Mutating a nanobody against MsrA

The target was the peptide-methionine (S)-S-oxide reductase MsrA from Mycoplasmoidaceae.

Target sequence: MGMIVIGGGCFWGVQHLIRDISGVYHTTVGYANANENRPITYSQVCSGTTGAVEVVEVFYNKKILPLERLLNIVFQHVDPTTLNQQGNDKGSQYRSGVYFTDINDLPKITQFLKNLQHQYNQPIVTEVEHLRNYFLAEEYHQNYLIKNPNGYCHIKF

Starting nanobody, numbered sequentially rather than by an antibody scheme: QVQLVESGGGLVQAGDSLRLSCAASGLTYSIRLMGWFRQAPGREREFVASIVNDRGPKYGTDSVKGRFAISRDNAKNTMYLQMNSLKPEDTAVYYCAAYAILAGGDSLTYWGQGTQVTVSS

This is the structural model for those sequences.
């Protein structure tokens, strides 16, 4: 079983993208790598003071869905060159990033982004960090686009 | 650092119910996800169900829809799988799994030894 945490703009759209990929067991949405290791709310994150990223926590089958394939699917829909924004969503919480807990994933992630750079004239600014903390977002946010099919989504399906 | 012990397996007849338990011990605060997997002879290990904290269950296949229910008692560090309307095709070794993030930031998947479930027609 593998786990990876991915930021790519509003986590409603990113979760909707990932949740039904073959080989994904479970997803949650939350806030990652906040400056302080204590529970935070959506409104605190939106204030821009927490340093946290809106992310999707992904549990997946490494044999069926290699990390590089998962990242490829995500980054077909996420612009890795925009600092602290994604589409119309502006703020540090919308920065793209890949946050790992297994150190063996780091070289796979960095090689993936190195290869992805060939598709872009501007530098890739996607953050690659160890997951320092993760706070589960409020239940309202979980699987939001299943609950609200006409809700906001920055990703075109 | 995390130990998982399954119990509650056995031989039952089609249509019966069975409740599996998975007791977690050791560094249980490090656990992010618990889940159930099963493996029939000559087949690959199959995802059955998972739960994050005591909320948000996820089920793997159409074959388990509405028949199985996963739950977790955080006070007892125990996960359960309630299996109703059992069918011969549910026959497998059932494994408890836990995904944990350790103090150094490394992650590991822990597995139980498995419990046999046999459903006769």
């Amino acid at each position: 079983m593998g786990m990876i945490v991915i930021g790519g703009g509003c986590f409603w759209g990113v979760q909707h993208l990932i949740r039904d990929i073959s080989g994904v067991y479970h997803t949650t949405v939350g806030y990652a790598n906040a400056n302080e290791n204590r529970p935070i709310t959506y409104s605190q994150v939106c204030s821009g003071t927490t340093g946290a990223v809106e992310v999707v926590e992904v549990f997946y089958n490494k044999k069926i869905l290699p990390l590089e394939r998962l990242l490829n699917i995500v980054f077909q829909h996420v612009d890795p060159t925009t600092l602290n924004q994604q589409g119309n969503d502006k703020g540090s919480q919308y920065r793209s990033g890949v946050y790992f807990t297994d150190i063996n994933d780091l070289p796979k992630i960095t090689q993936f982004l190195k290869n992805l750079q060939h598709q872009y004239n501007q530098p890739i600014v996607t953050e690659v960090e160890h997951l320092r903390n993760y706070f589960l977002a409020e239940e309202y946010h979980q699987n939001y686009l299943i609950k609200n099919p006409n809700g906001y989504c920055h990703i075109k399906f | 650092q995390v130990q998982l012990v399954e119990s509650g397996g056995g031989l039952v007849q089609a249509g019966d119910s069975l409740r599996l338990s998975c007791a977690a011990s050791g560094l249980t605060y490090s656990i992010r996800l618990m889940g159930w997997f099963r493996q029939a002879p000559g087949r690959e290990r199959e995802f059955v169900a998972s739960i994050v904290n005591d909320r948000g269950p996820k089920y793997g296949t159409d074959s388990v829809k509405g028949r199985f229910a996963i739950s977790r008692d955080n006070a007892k560090n125990t996960m359960y799988l309630q299996m109703n309307s059992l069918k011969p095709e549910d026959t497998a070794v059932y494994y408890c799994a836990a995904y944990a993030i350790l103090a150094g930031g490394d992650s590991l998947t822990y597995w139980g030894q498995g419990t046999q479930v046999t459903v006769s027609s």

All structures and binding outcomes described here were computed predictions, and none was measured in the laboratory.

The first mutant carried Y99Q in CDR3. The nanobody's Tyr99 had rested against Met1, Met3 and Phe59 of the target and formed a hydrogen bond with its Thr101. Predicted affinity fell, and the starting sequence remained the working design. The mutant could not be placed reliably on the target, but polar glutamine was probably a poor substitute for a ring among such greasy neighbours.

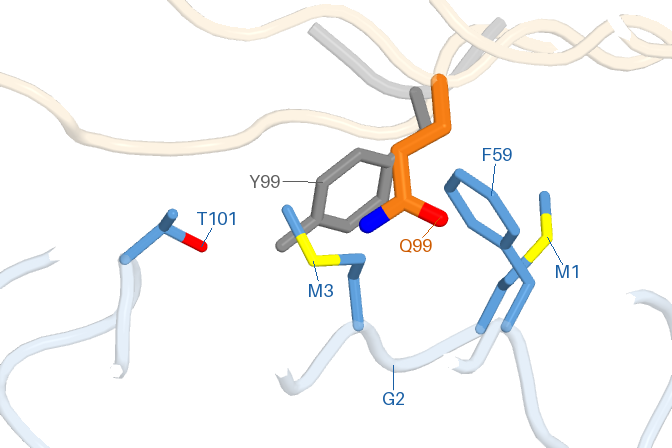
Y99Q, with the old side chain in gray, the new one in orange, and target residues including Met1, Met3, Phe59 and Thr101 in blue. Only one of the repeated predictions is pictured each time, with dashes for its possible hydrogen bonds; the text counts only contacts that most of the models share.

In CDR2, G56P replaced a glycine whose backbone was hydrogen-bonded to the target's His26. The modelled interaction was about as strong as before, and the mutation was not kept. Proline only grazed target His26 and Glu139, while the nanobody's Val52 and Arg55 gained contact with target Phe59 and Leu136, respectively. These gains may have offset the missing hydrogen bond.

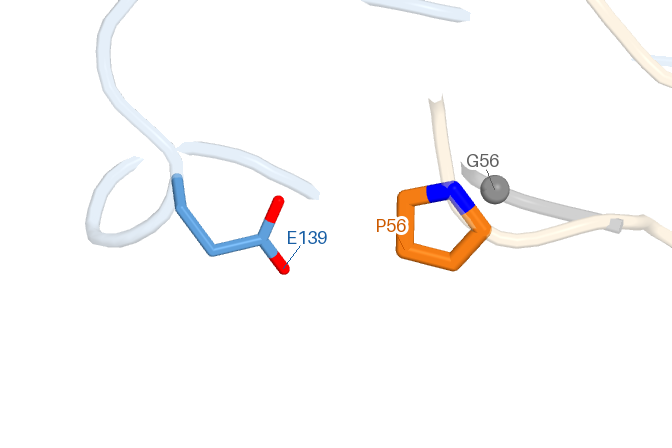
G56P beside target Glu139.

Y99L substituted leucine for the tyrosine lying against target Met1, Met3, Phe59 and Thr101. Predicted affinity hardly moved, and tyrosine stayed. Leucine may have preserved enough hydrophobic surface, although the mutant's position on the target was too uncertain to confirm this.

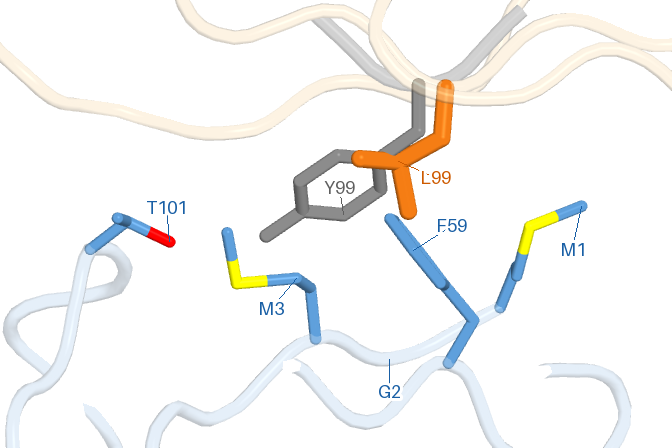
Y99L with target Met1, Met3, Phe59 and Thr101.

The mutation R55A shortened a CDR2 arginine that had made only glancing contact with the target's Glu139. Predicted affinity rose sharply, and this mutant became the working design. Ala55 settled against target Leu136, and the nanobody's Val52 reached target Phe59. Despite its opposite charge, arginine had formed no salt bridge with the glutamate. Removing a long, flexible side chain that contributed little probably let the loop sit more snugly on the hydrophobic surface.

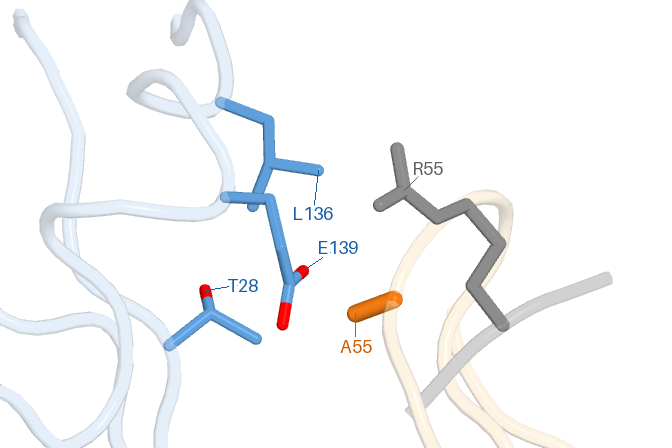
R55A with target Thr28, Leu136 and Glu139.

Ser107 in CDR3, which at this stage lightly brushed Thr101 and Asp102 of the target, was lengthened by S107Q. The modelled interaction weakened, so serine was retained. Glutamine formed hydrogen bonds to target Thr101 and the backbone of Met3, and lay against Asp102. However, the nanobody's Lys58 lost its hydrogen bond to the backbone of target Tyr25, and its Tyr99 lost the one to target Thr101. The new bonds apparently did not repay the disturbance elsewhere.

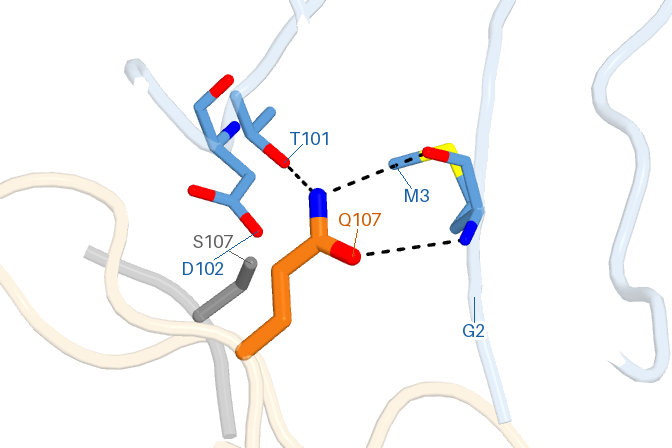
S107Q with target Gly2, Met3, Thr101 and Asp102.

T109I altered a CDR3 threonine that touched the target's Met1 and was hydrogen-bonded to its backbone. The result was a fall in predicted affinity, and the mutation was dropped. Isoleucine still touched Met1 but had no hydroxyl with which to make the bond. That loss seemed to outweigh a salt bridge gained between the nanobody's Glu44 and target Lys63.

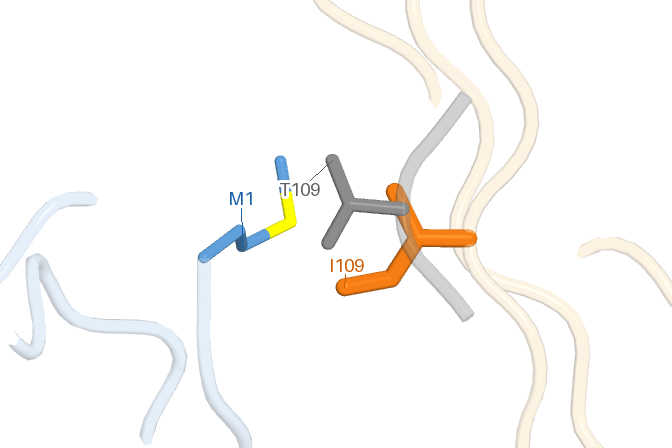
T109I beside target Met1.

The next mutant, I101H, changed a CDR3 isoleucine that leaned on Met3 and Thr101 of the target. Its modelled interaction was weaker, and isoleucine stayed. Histidine kept the contact with target Thr101 but gave up Met3, suggesting that a flat, polar ring suited the methionine less well than a branched hydrocarbon did.

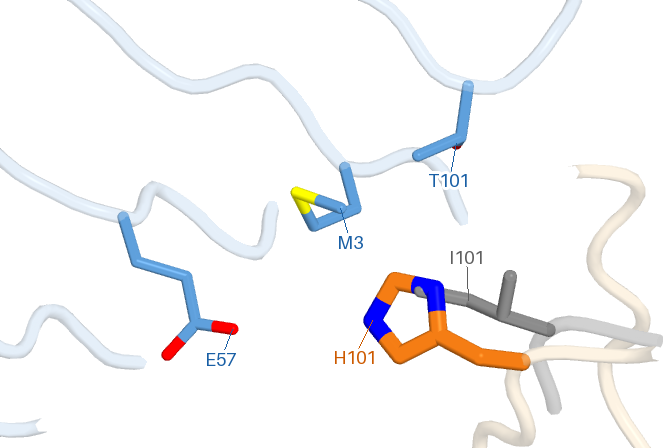
I101H with target Met3, Glu57 and Thr101.

T109L put leucine in place of the threonine that contacted target Met1 and bonded to its backbone. Predicted affinity dropped steeply, and the working design was unchanged. No dependable binding arrangement emerged. Like isoleucine, leucine lacked the hydroxyl, and it also lacked threonine's branch at the beta carbon, which might explain why it fared worse still.

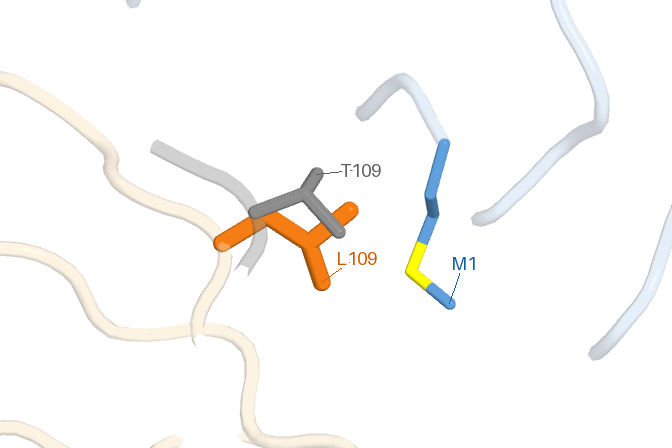
T109L beside target Met1.

In CDR1, L33F exchanged a leucine in contact with the target's Met1 and Phe59 for an aromatic residue. The modelled interaction became much stronger, and the mutation joined R55A in the working design. Phe33 touched the same partners, so the contacts alone did not explain the gain. Its broader ring plausibly filled the space between them more completely, and aromatic rings generally pair well with both methionine and phenylalanine.

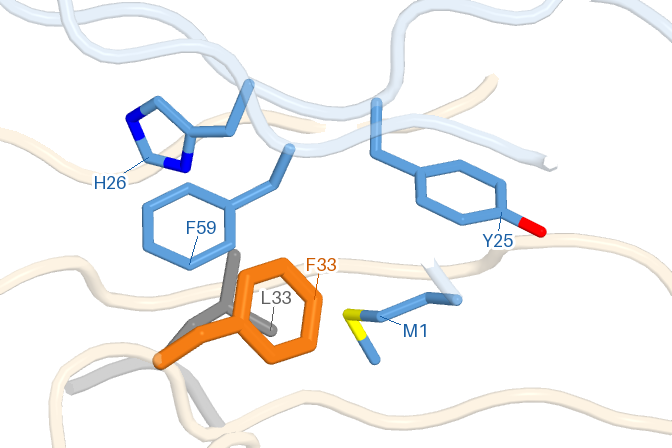
L33F with target Met1, Tyr25, His26 and Phe59.

Y99S removed the ring that lay against target Met1, Met3 and Phe59, along with the hydroxyl that reached target Thr101. Predicted affinity declined, and tyrosine was kept. Serine scarcely reached Met1 and Phe59, and the nanobody's Arg32, Phe37 and Ile101 lost contact with target Phe59, Met1 and Thr101, respectively. New hydrogen bonds, from nanobody Asp106 to target His130 and between the backbones of nanobody Ser107 and target Thr101, did not compensate. With the glutamine and leucine results, this suggested that position 99 needed nonpolar bulk, partly to support its neighbours.

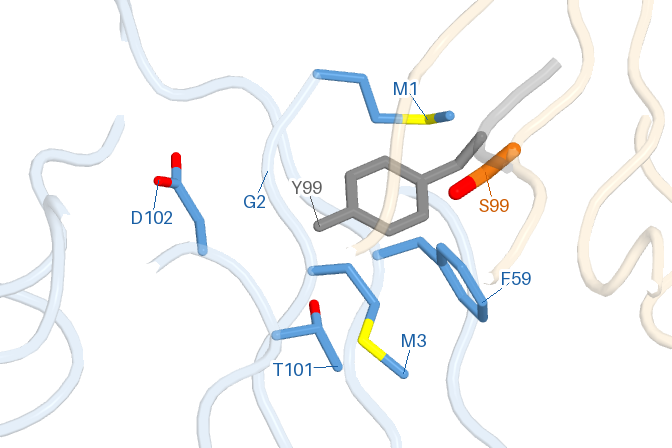
Y99S with target residues including Met1, Met3, Phe59 and Thr101.

G56S added a small polar side chain to the glycine whose backbone bonded to target His26. There was no appreciable change in predicted affinity, and the mutation was not adopted. Serine made a hydrogen bond to target Glu139 instead, apparently an even trade.

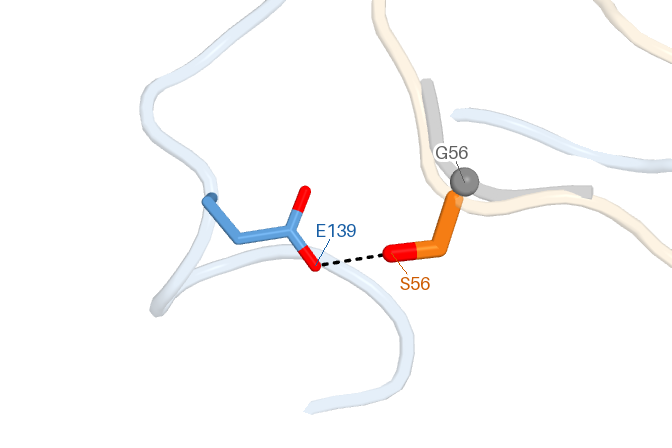
G56S beside target Glu139.

G56T placed threonine at the same position, again starting from glycine and its backbone bond to target His26. The modelled interaction held steady, and glycine remained. Threonine also bonded to target Glu139 in place of His26, and its extra methyl group brought no evident benefit.

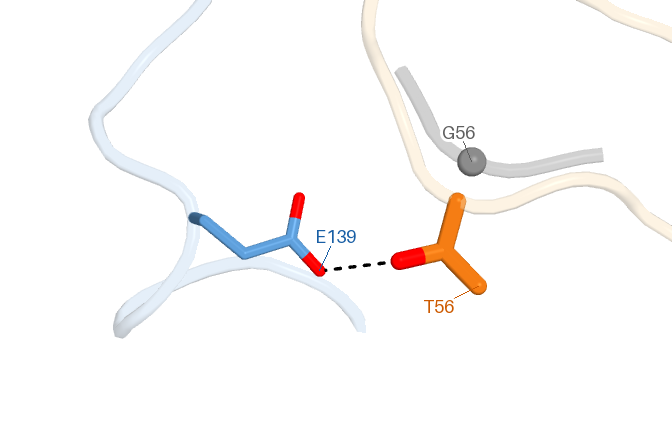
G56T beside target Glu139.

Earlier in CDR2, S50Q enlarged a serine that was hydrogen-bonded to the target's His26. Predicted affinity fell a long way, and the mutant was discarded. The complex could not be modelled with confidence, so the cause remained uncertain. Glutamine can form hydrogen bonds too, but it may have been too long for a space in which serine already reached its partner.

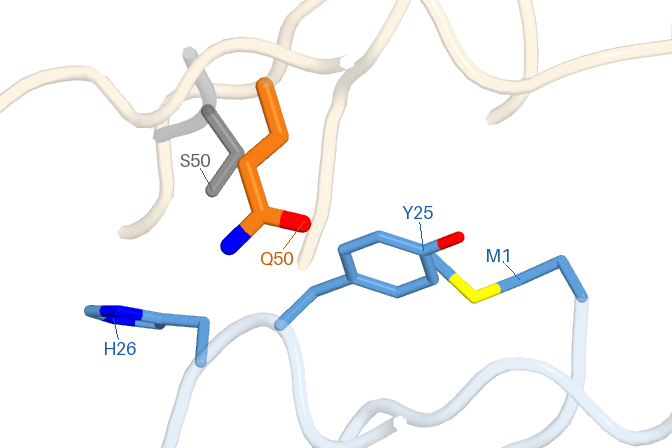
S50Q with target Met1, Tyr25 and His26.

P57G replaced a CDR2 proline that only skimmed target His26. The modelled interaction grew weaker, so proline was retained. Glycine made no lasting contact with the target. Although the nanobody's Phe33 now touched target Tyr25 and His26, its Ala55 left target Leu136 and its Gly56 lost the backbone bond to His26. The rigid proline had probably been holding the loop in shape, an example of how a residue can matter while making little contact itself.

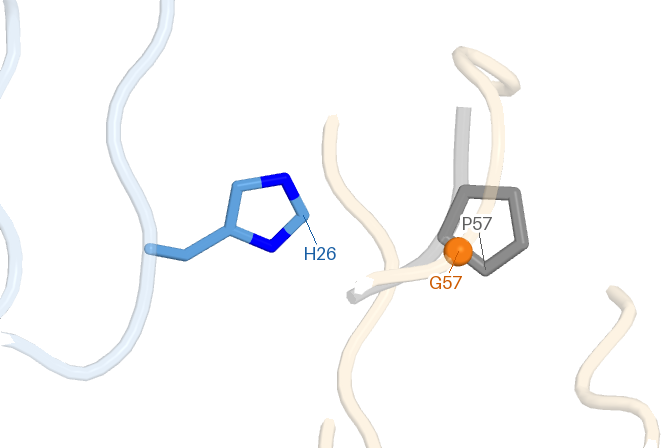
P57G beside target His26.

G56P was then made in the design carrying R55A and L33F, where Gly56 still bonded through its backbone to target His26. Predicted affinity rose, and the mutation entered the working design. This time proline preserved the backbone bond and also rested against target Gln142. It may have stiffened a loop that was already well seated. The same mutation had been neutral in the starting sequence, so its value depended on the other changes, perhaps especially the adjacent Ala55.

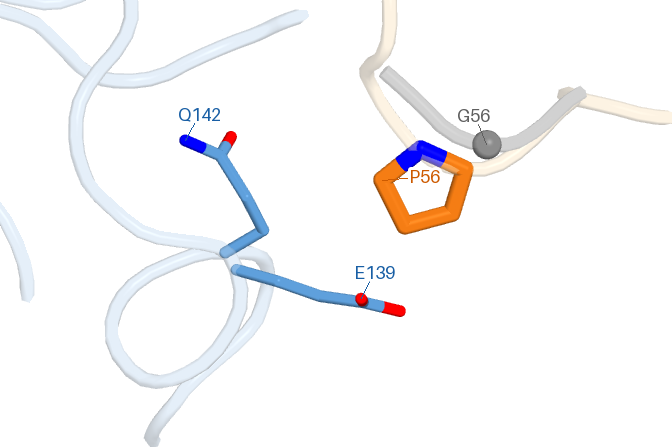
G56P with target Glu139 and Gln142.

Y99F removed just the hydroxyl from the tyrosine, which now contacted target Met1, Gly2, Met3 and Phe59 and bonded to target Thr101. Predicted affinity was essentially unchanged, and tyrosine stayed. Phenylalanine kept Met1, Met3 and Phe59, while the nanobody's Ile101 gained contact with target Met3 and its Ser107 no longer pressed against target Thr101. The hydrophobic body of residue 99 thus appeared to matter more than its hydrogen bond.

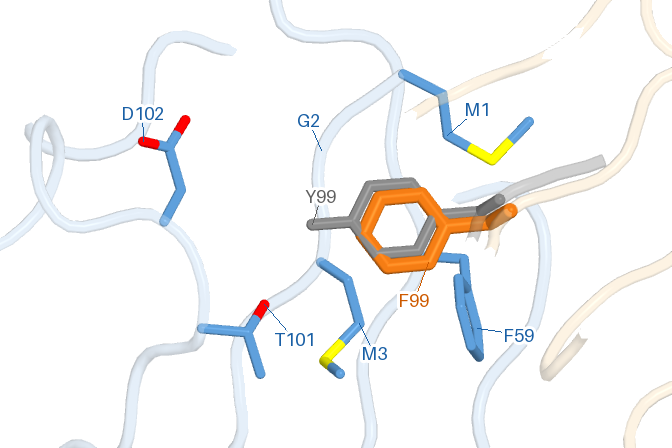
Y99F with target residues including Met1, Gly2, Met3, Phe59 and Thr101.

F33S substituted serine for the CDR1 ring that touched the target's Met1 and Phe59. The modelled interaction became far weaker, and phenylalanine was kept. The mutant had no reliable placement on the target. Still, the order of phenylalanine, then leucine, then serine was consistent with a site that rewarded hydrophobic bulk.

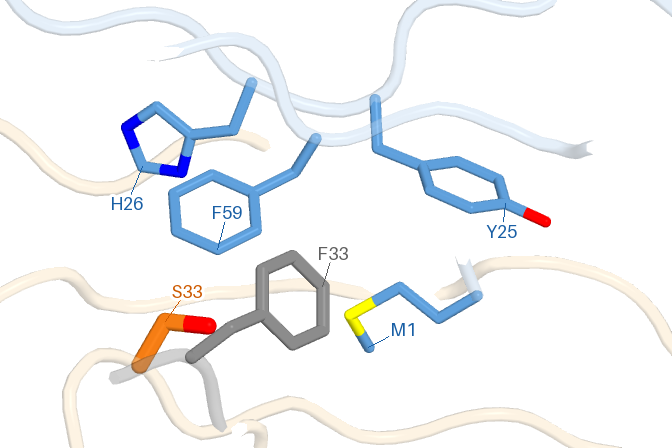
F33S with target Met1, Tyr25, His26 and Phe59.

S107A took the hydroxyl from a serine that by now lay against target Thr101 and was hydrogen-bonded to both its side chain and its backbone. Predicted affinity stayed level, and the mutation was not carried forward. Alanine still touched Thr101 without those bonds, and the nanobody's Arg32 lost contact with target Tyr134. Taken with the glutamine result, this suggested that small size counted for more than hydrogen bonding here.

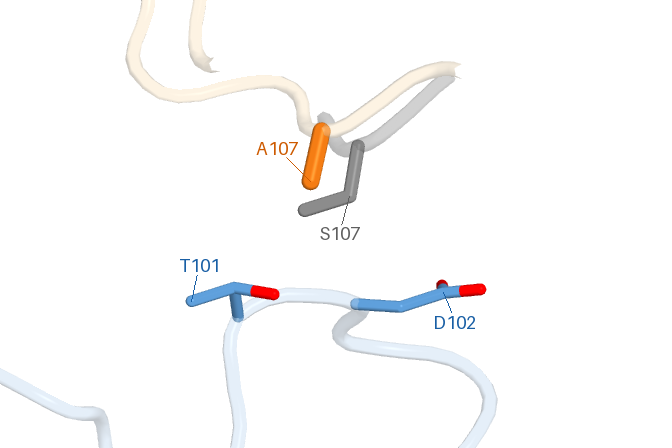
S107A with target Thr101 and Asp102.

The best design overall combined L33F, R55A and G56P. Its interface was modelled with confidence, and its predicted affinity was far above that of the starting nanobody.

Final sequence: QVQLVESGGGLVQAGDSLRLSCAASGLTYSIRFMGWFRQAPGREREFVASIVNDAPPKYGTDSVKGRFAISRDNAKNTMYLQMNSLKPEDTAVYYCAAYAILAGGDSLTYWGQGTQVTVSS

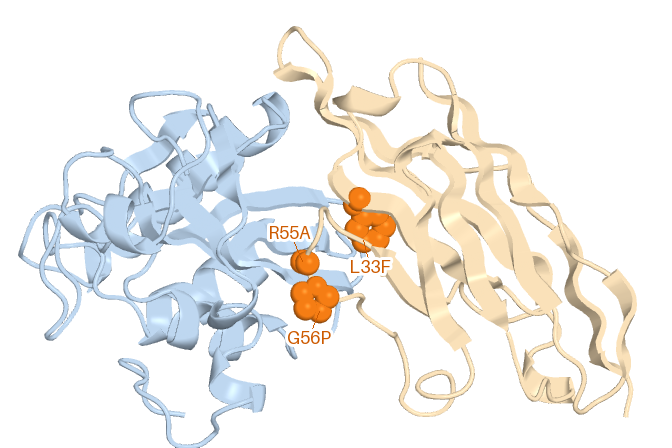
The final complex, with the target in pale blue, the nanobody in pale orange, and the side chains that differ from the start as orange spheres.

Against this target, the predictions favored covering the hydrophobic patch of Met1, Met3 and Phe59 with large nonpolar side chains. In the nanobody, that meant phenylalanine at 33, tyrosine or phenylalanine at 99 (with leucine less certain), and isoleucine rather than histidine at 101. Beside the patch they favored small residues: Thr109 to bond with the backbone of target Met1, Ser50 to bond with target His26, and serine or alanine at 107 against target Thr101.

In CDR2, the predictions preferred a compact, rigid segment, with Ala55 against target Leu136, Pro56 meeting target His26 and Gln142, and Pro57 apparently bracing them. The modelled interface also relied on residues that were never mutated. The nanobody's Arg32 formed a salt bridge with target Glu57, its Phe37, Phe47 and Lys58 engaged target Tyr25, and its Val52 lay against target His26, Thr28 and Phe59.

The changes that the predictions disfavored were glutamine or serine at nanobody position 99, serine at 33, glutamine at 50 or 107, arginine at 55, glycine at 57, and a purely hydrocarbon side chain at 109. New hydrogen bonds did not in themselves raise predicted affinity, and the gains appeared to come from closer nonpolar fit and a well-held loop.